The target is a YolD-like family protein from Paenibacillus.

Target sequence: MKQESRPREKPILDQKEWDIIDLSLYHSMEDHAPVTLTLWDPFVDRKAKGIVMQVDRQLKRIKLRWSEDDWDWIDMNEIIALSN

Starting nanobody, numbered sequentially along the chain: QVQLQESGGGLVQPGGSLRLSCAASGSISDVLLMGWYRQTPGNQRELVATILVNGVTNYADSLKGRFTISRENAENTVYLQMNSLKPEDTAIYYCKYLQRLATGTFDTYWGQGTQVTVSS

Modelled complex:
Amino acid sequence: MKQESRPREKPILDQKEWDIIDLSLYHSMEDHAPVTLTLWDPFVDRKAKGIVMQVDRQLKRIKLRWSEDDWDWIDMNEIIALSN
Amino acid sequence: QVQLQESGGGLVQPGGSLRLSCAASGSISDVLLMGWYRQTPGNQRELVATILVNGVTNYADSLKGRFTISRENAENTVYLQMNSLKPEDTAIYYCKYLQRLATGTFDTYWGQGTQVTVSS
């Protein structure tokens, strides 16, 4: 019996890739600059664009605001890339 | 102590072009972000463009593709090519560097500013 669809493995980021992501989150928070994040998913990556309002390193999550009153927590472990 | 200095500003007619550059006065490592900001009297400094060490750029929406940021990593130099200049682009332009420190935090460096004046 064959299974045709399997979840993807999460990419492994090197330290330079993590440093760039970390800096971009910091910069977005400091300067209110938009950032577009690629979030890993077992089947298809997602994009999230917004301004970082908070970085919580203890819970490993960021608060990302999409519009004036809309925001959500993003798990930092799901962030795998940046885009414009 | 590292200091940043902008150059390339000046007086130009509307429709003209200028190329700004910013250089560090000493050795600086791990500059992951370089950027340009501008300020007019009585207003807050506003973002113009940023560029990451991996080449990813970000521009203020109001520029409509008239400006191009670039960087030379080997020399820790950042450039801003400004085309189709308008009187409203008149401002003091500042460069900004973000350095990653060994502690895992960041340090910010600002340049001293260069005047750009767009007038006939």
């Amino acid at each position: 019996m064959k299974q045709e669809s399997r979840p993807r493995e999460k990419p492994i980021l090197d330290q330079k890739e993590w440093d760039i992501i970390d800096l971009s989150l910091y910069h977005s928070m400091e300067d209110h600059a938009p950032v577009t994040l690629t979030l890993w998913d077992p089947f298809v990556d997602r994009k999230a664009k917004g301004i970082v309002m908070q970085v919580d390193r203890q819970l490993k999550r960021i608060k990302l605001r999409w519009s004036e009153d809309d925001w959500d927590w993003i798990d930092m472990n799901e962030i795998i890339a940046l885009s414009n | 102590q590292v200091q940043l200095q902008e150059s390339g500003g000046g007086l130009v007619q509307p429709g003209g072009s200028l190329r700004l550059s910013c250089a560090a006065s000493g050795s600086i490592s791990d500059v992951l972000l370089m950027g340009w900001y501008r300020q007019t009297p009585g207003n807050q400094r506003e973002l113009v463009a940023t560029i990451l060490v991996n080449g990813v750029t970000n521009y203020a929406d109001s520029l409509k593709g008239r400006f191009t940021i670039s960087r030379e990593n080997a020399e820790n130099t950042v450039y801003l090519q400004m085309n189709s200049l308008k009187p409203e682009d008149t401002a003091i332009y500042y460069c900004k560097y973000l350095q990653r420190l060994a502690t895992g935090t960041f340090d910010t460096y600002w340049g001293q500013g260069t005047q750009v004046t767009v007038s006939s």

All structures and changes in binding described here come from computation, not from measurement.

## Design 1: position 33

Leu33→Val, in the binder's CDR1, decreases predicted affinity. The leucine rests against Leu23 and His27 on a target helix, whereas the valine variant cannot be placed on the target reliably. Valine is shorter and branches closer to the backbone, so it may fail to reach that surface. The starting nanobody remains the incumbent, the best design so far.

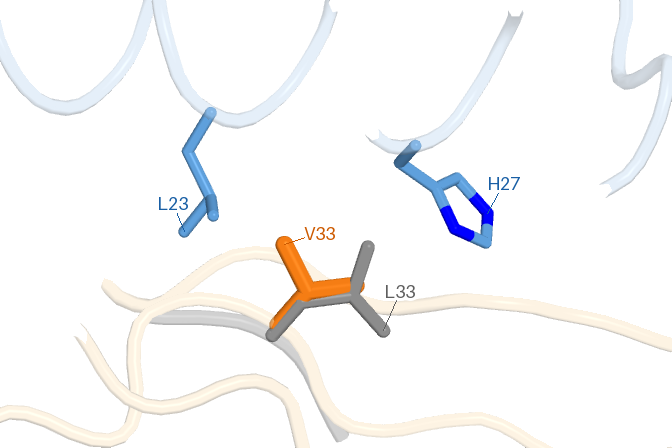
Leu33→Val beside target Leu23 and His27, with the old side chain gray, the new one orange and target residues blue. Only one of the repeated predictions is pictured each time, with dashes for its possible hydrogen bonds; the text follows the consensus of the predictions, so the two can differ.

## Design 2: positions 32 and 58

With Leu32→Ile/Asn58→Leu, predicted affinity falls. In the incumbent, CDR1's Leu32 lies against target Asp19 and Leu23, while CDR2's Asn58 only grazes target Ala33 and Pro34. The variant's binding geometry is uncertain, leaving no new contacts to compare and no way to apportion the loss. Neither replacement is kept.

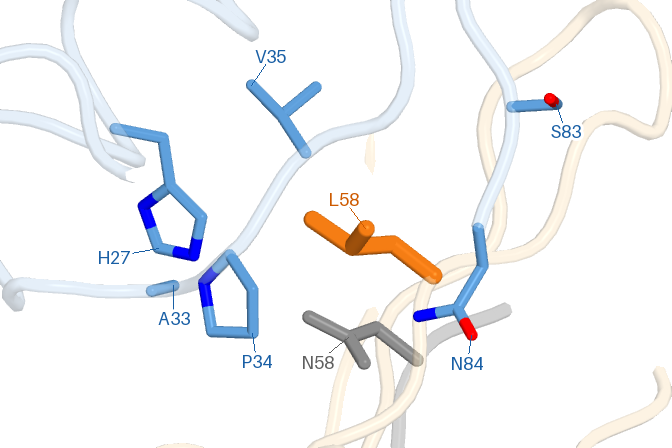
Asn58→Leu near target His27, Ala33, Pro34 and Asn84.

## Design 3: positions 33 and 52

Leu33→Val/Leu52→Thr also lowers predicted affinity. Leu52, in CDR2, makes only light contact with target Ile20, Leu23, Ser24 and Leu82, and again the variant finds no dependable placement. Because Val33 alone has the same effect, this design says little about threonine at 52. The incumbent stands.

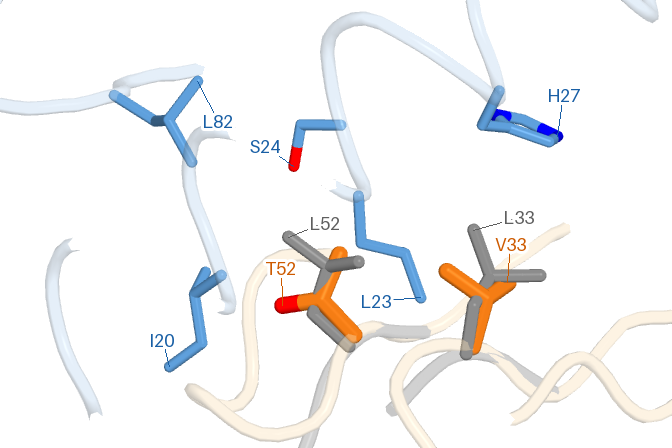
Leu52→Thr/Leu33→Val laid onto the earlier design's pose, with target Ile20, Leu23, Ser24, His27 and Leu82.

## Design 4: positions 53 and 58

Val53→Met/Asn58→Trp, both in CDR2, increases predicted affinity greatly. Methionine keeps valine's contact with target Ile20 and extends to Lys16. Tryptophan settles against target Pro34, which asparagine only brushed; an aromatic face is a common partner for a proline ring. In CDR1, Leu32 gives up its hold on target Asp19 and Leu23, and Val31 takes over both, along with Ile20.

The larger side chains probably bury more nonpolar surface, though their shares of the gain cannot be separated. This design becomes the incumbent.

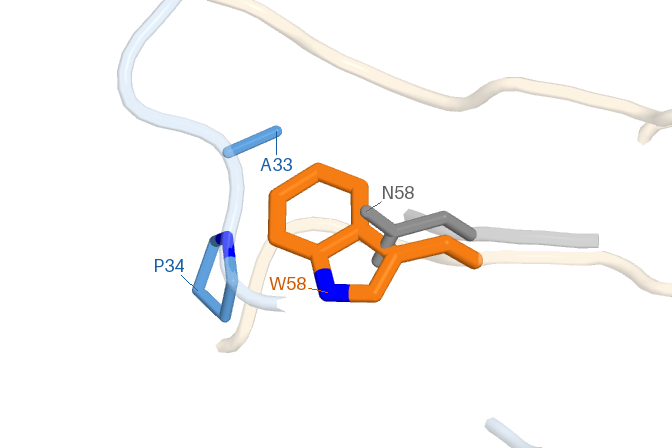
Asn58→Trp beside target Ala33 and Pro34.

## Design 5: positions 30 and 108

Asp30→Ser/Thr108→Glu leaves predicted affinity about the same. In CDR1, serine reduces a salt bridge with target Lys16 to a faint contact. In CDR3, Thr108 just reaches target Glu30, and the glutamate replacing it has no lasting partner. Exposed salt bridges compete with water and often contribute little, which may apply here, unless the two replacements offset each other. The incumbent is retained.

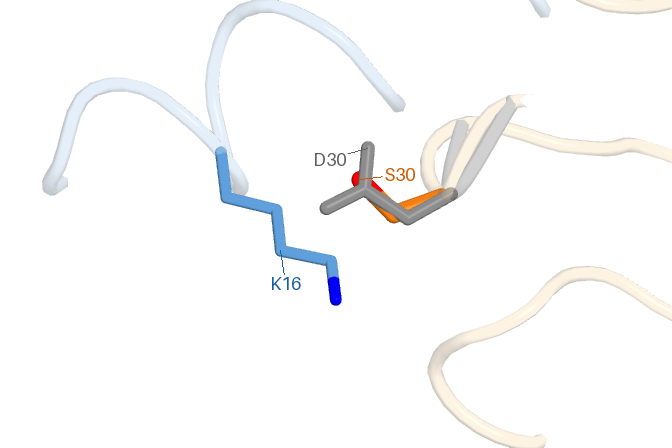
Asp30→Ser beside target Lys16.

## Design 6: positions 31 and 106

Predicted affinity drops sharply with Val31→Phe/Phe106→Lys. Val31 fits against target Asp19, Ile20 and Leu23, but phenylalanine holds no stable contact there, perhaps because it is too bulky. In CDR3, Phe106 covers target Asp22, Leu23 and Tyr26; lysine forms a salt bridge with Asp22 and stays against Tyr26, but leaves Leu23.

The binder's Leu98 also loses target Leu23, and its Asp30 loses the salt bridge. Although binder Leu32 and Leu52 move onto Leu23, these contacts and the new charge pair apparently cannot replace the original fit. Both replacements are discarded.

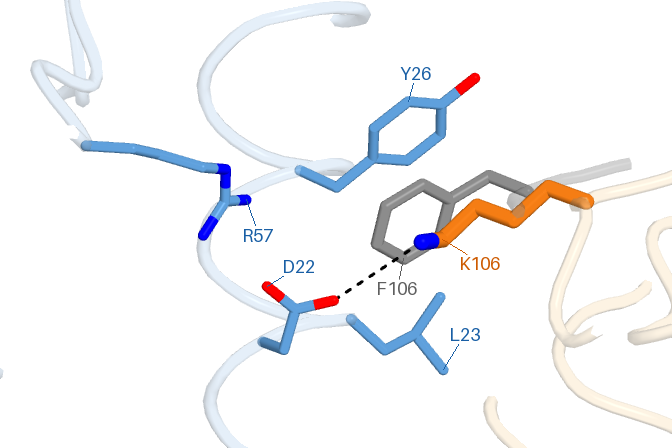
Phe106→Lys among target Asp22, Leu23, Tyr26 and Arg57.

## Design 7: position 50

Thr50→Ser, in CDR2, makes no appreciable difference to predicted affinity. Threonine sits against target His27, while serine, lacking the methyl group, hydrogen-bonds to it. The binder's Leu47 also comes into contact with that histidine. The exchange looks roughly even, suggesting that either small hydroxyl side chain suits this spot. The incumbent keeps Thr50.

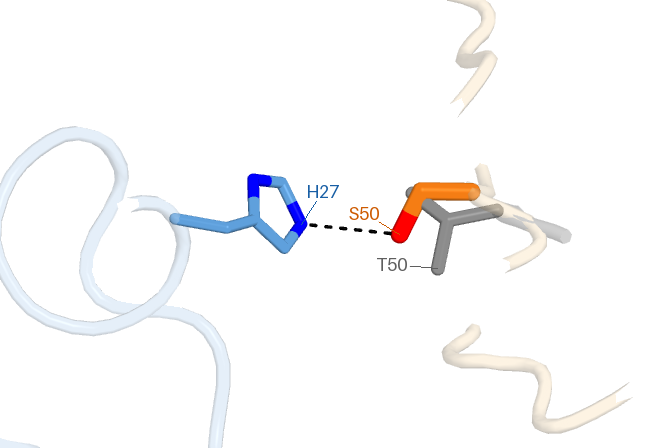
Thr50→Ser beside target His27.

## Design 8: positions 52 and 98

Leu52→Phe/Leu98→Phe brings a decrease in predicted affinity. Phe52 keeps target Ile20 and adds Ser24 and Leu82, while Phe98, in CDR3, meets the same target residues as leucine: Leu23, Tyr26 and His27. Elsewhere, binder Leu32 gains Leu23 and Val56 gains Leu82, but Val31 loses Asp19, Ile20 and Leu23.

One or both rings may push CDR1 out of position, so that added contact in one place costs a better fit in another. The leucines stay.

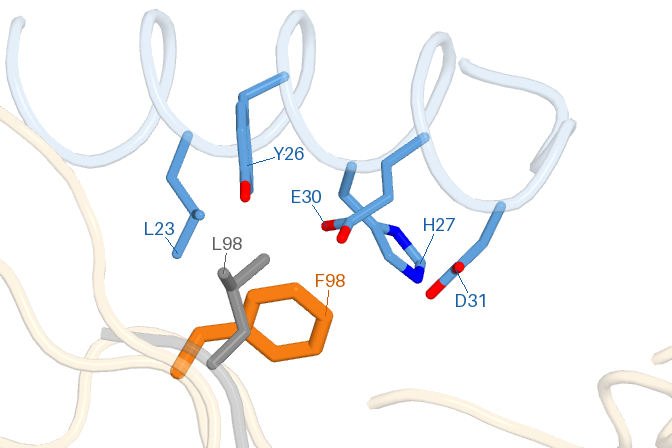
Leu98→Phe among target Leu23, Tyr26, His27, Glu30 and Asp31.

## Design 9: positions 54 and 106

For Asn54→Leu/Phe106→Tyr, predicted affinity goes down. Leucine at CDR2 position 54 touches target Ile20 just as asparagine does. Tyrosine preserves the ring's contacts with target Leu23 and Tyr26 and hydrogen-bonds to Asp22. Binder Lys96 gains a hydrogen bond to target His27, while Asp30 loses its salt bridge.

These contacts do not clearly explain the decline, especially as design 5 loses the same salt bridge without evident cost. The incumbent is unchanged.

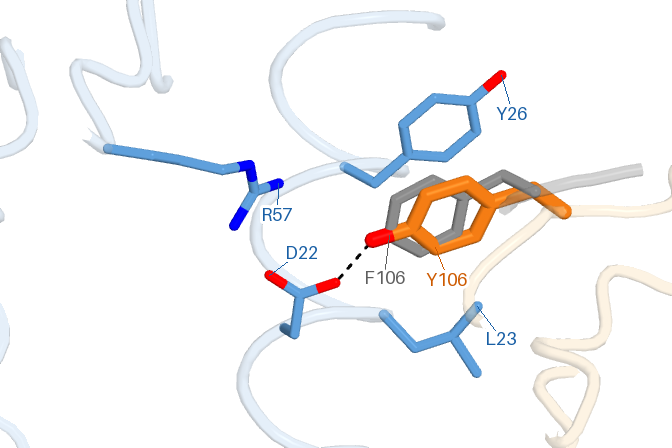
Phe106→Tyr among target Asp22, Leu23, Tyr26 and Arg57.

## Design 10: positions 32 and 57

Leu32→Asn/Thr57→Val raises predicted affinity. Position 32 only skims target Leu23, before and after. Position 57, in CDR2, hydrogen-bonds to target Asn84 through its backbone, so the bond survives the change of side chain. The new contact comes from the neighboring Trp58, which now leans on Asn84.

A better-seated tryptophan could explain the gain, as could a polar residue where leucine has little to bury, but neither replacement is tested alone. Both pass into the new incumbent.

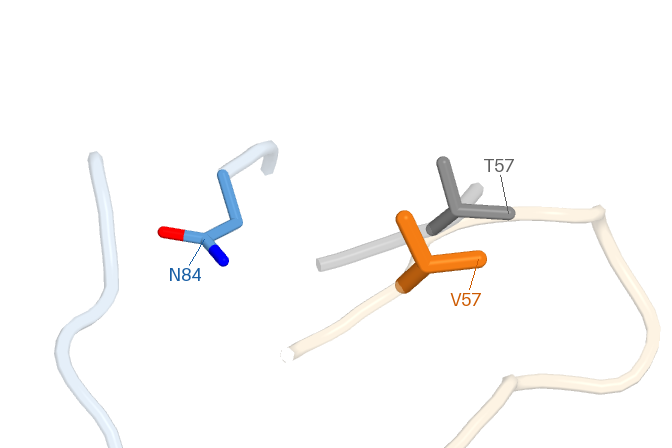
Thr57→Val beside target Asn84.

## Design 11: position 100

Predicted affinity increases with Arg100→Ser in CDR3. Arginine lies along target Asp19 and Asp22 and forms salt bridges with both, whereas serine makes only glancing contact with Asp19 and Leu23. Other binder residues step in: Thr103 hydrogen-bonds to target Gln15 and Asp19, and Val31 reaches Lys16.

The small side chain plausibly lets the loop settle closer to the helix. Arginine is also costly to immobilize and strip of water, so its salt bridges may be worth less than they appear. This design takes over as incumbent.

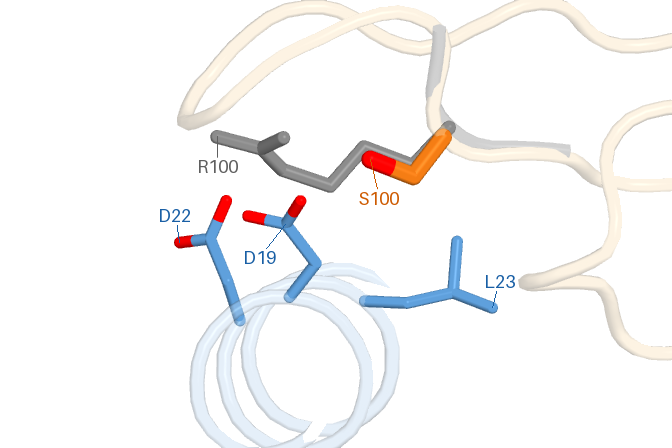
Arg100→Ser beside target Asp19, Asp22 and Leu23.

## Design 12: positions 33 and 106

Leu33→Arg/Phe106→Leu causes a large decrease in predicted affinity. In the incumbent, Leu33 contacts target His27, and Phe106 spans Asp22, Leu23 and Tyr26. The variant yields no trustworthy arrangement of the complex. Arginine may bring charge and bulk into a close-fitting spot, and leucine lacks the ring's broad face; either or both could be responsible. Neither is carried forward.

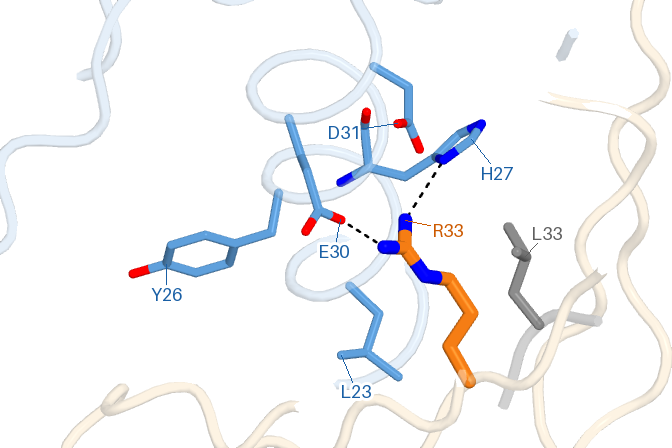
Leu33→Arg near target Leu23, Tyr26, His27, Glu30 and Asp31.

## Design 13: positions 31 and 58

Val31→Asn/Trp58→Asn reduces predicted affinity. Asn31 hydrogen-bonds to the backbone of target Asp19 and keeps Ile20, but gives up Lys16 and Leu23. By now Trp58 covers target His27, Ala33, Pro34 and Asn84 and hydrogen-bonds to the Pro34 backbone; asparagine retains only the interactions with Pro34.

Binder Tyr37 replaces Thr50 as hydrogen-bond partner to target His27, Met53 leaves Ile20, and Asp30 loses its salt bridge. The smaller buried surface likely outweighs the new polar bonds, and the incumbent holds.

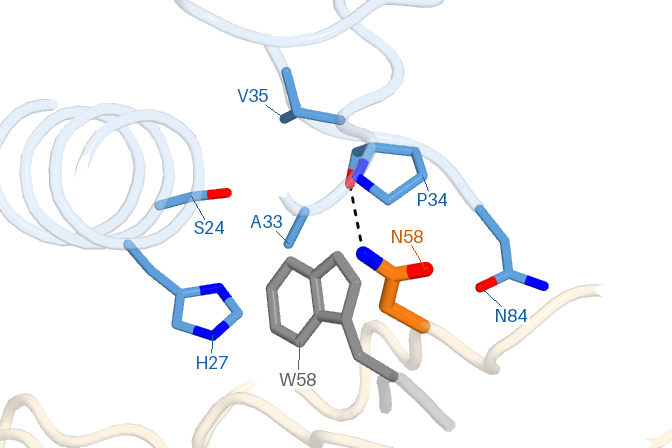
Trp58→Asn, paired here with Val31→Asn, near target His27, Ala33, Pro34 and Asn84.

## Design 14: positions 53 and 58

Met53→Phe/Trp58→Asn lowers predicted affinity as well. The rigid phenylalanine loses methionine's contact with target Ile20 and hardly reaches Lys16, while Asn58 keeps only the hydrogen bond to the Pro34 backbone. Binder Val31 loses target Lys16, and Tyr37 again takes the His27 bond from Thr50.

Both designs that remove Trp58 decline, which suggests that its ring matters, although each includes another replacement. Met53 and Trp58 remain.

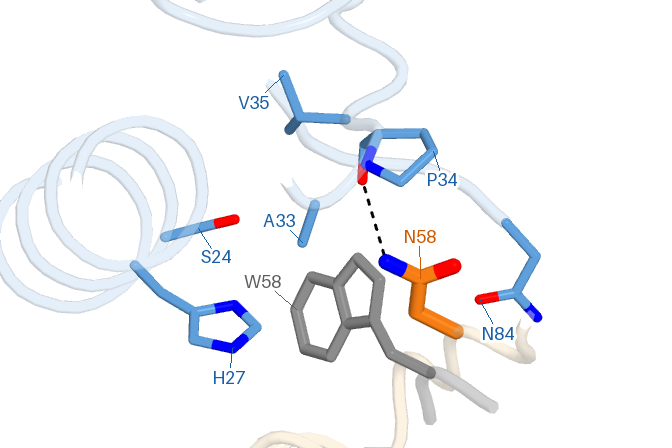
Trp58→Asn, paired here with Met53→Phe, near target His27, Ala33, Pro34 and Asn84.

## Design 15: position 31

With Val31→Ala alone, predicted affinity decreases. Alanine still touches target Asp19 and Ile20 but falls short of Lys16 and Leu23. Binder Val56 picks up target Ser83, yet Asp30 loses its salt bridge, Met53 loses Ile20 and Thr103 loses its hydrogen bond to Asp19.

Valine thus appears to fill this spot and steady contacts in all three loops. The results with phenylalanine and asparagine are consistent with a need for a compact nonpolar side chain. The incumbent keeps Val31.

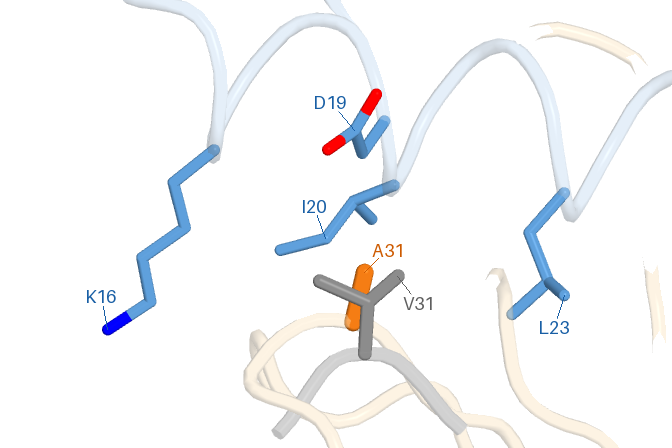
Val31→Ala beside target Lys16, Asp19, Ile20 and Leu23.

## Design 16: positions 32 and 102

Asn32→Ile/Ala102→Asn decreases predicted affinity steeply. Position 32 remains at the fringe of target Leu23, and position 102, in CDR3, at the fringe of Asp19. The only other difference is that binder Leu33 gains contact with Leu23. The contacts do not account for so large a loss, though altered loop conformations might. Both replacements are dropped.

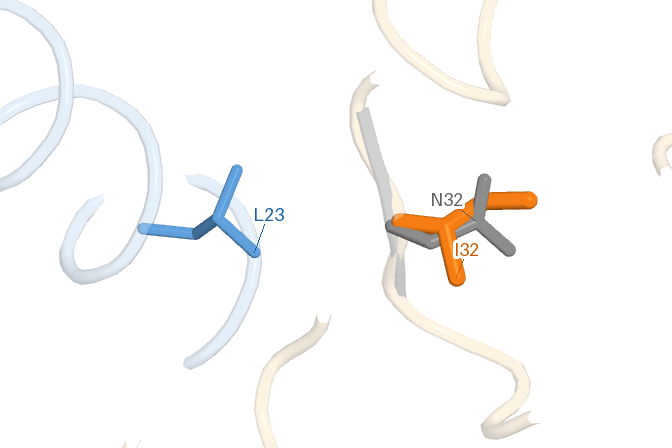
Asn32→Ile beside target Leu23.

## What the target wants

Design 11 is the best overall. It carries Leu32→Asn/Val53→Met/Thr57→Val/Asn58→Trp/Arg100→Ser, with a confidently modelled interface and a predicted affinity far above that of the starting nanobody.

Final sequence: QVQLQESGGGLVQPGGSLRLSCAASGSISDVNLMGWYRQTPGNQRELVATILMNGVVWYADSLKGRFTISRENAENTVYLQMNSLKPEDTAIYYCKYLQSLATGTFDTYWGQGTQVTVSS

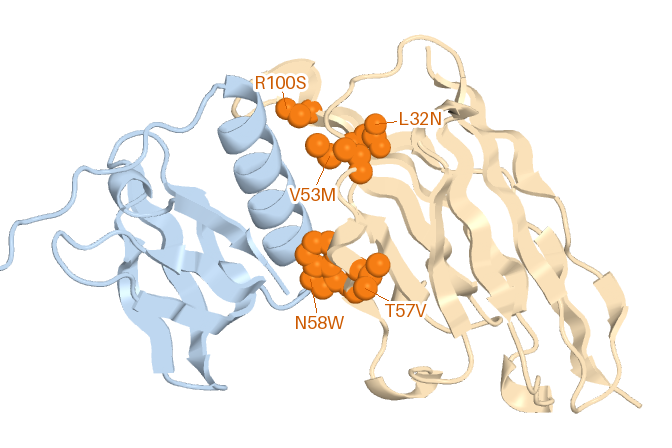
The final complex, with the target pale blue, the binder pale orange and side chains that differ from the start as orange spheres.

The predictions favor well-fitted nonpolar side chains along the target helix bearing Ile20, Leu23, Tyr26 and His27. On the binder, that means a compact valine at 31, leucines at 33, 52 and 98, a flexible methionine at 53 and phenylalanine at 106. A tryptophan at 58 extends the interface onto the target loop at Ala33 and Pro34. The single replacements give the firmest evidence, supporting Val31, Leu33 and serine over arginine at 100.

Polar contacts complete the modelled interface. Binder Tyr37 and Lys96 engage target Asp31, Thr103 bonds to Gln15 and Asp19, and the backbones of Gly104 and Val57 bond to Asp22 and Asn84, respectively. Binder position 50 accepts threonine or serine against target His27, and the salt bridge from Asp30 seems dispensable.

The predictions argue against shrinking binder residues 31 or 33 and, less directly, against removing Trp58, placing isoleucine at 32, crowding aromatic rings into 31, 52, 53 or 98, or putting charge at 33 or 106. Overall, they favor a close fit to this helix over additional salt bridges to its acidic residues.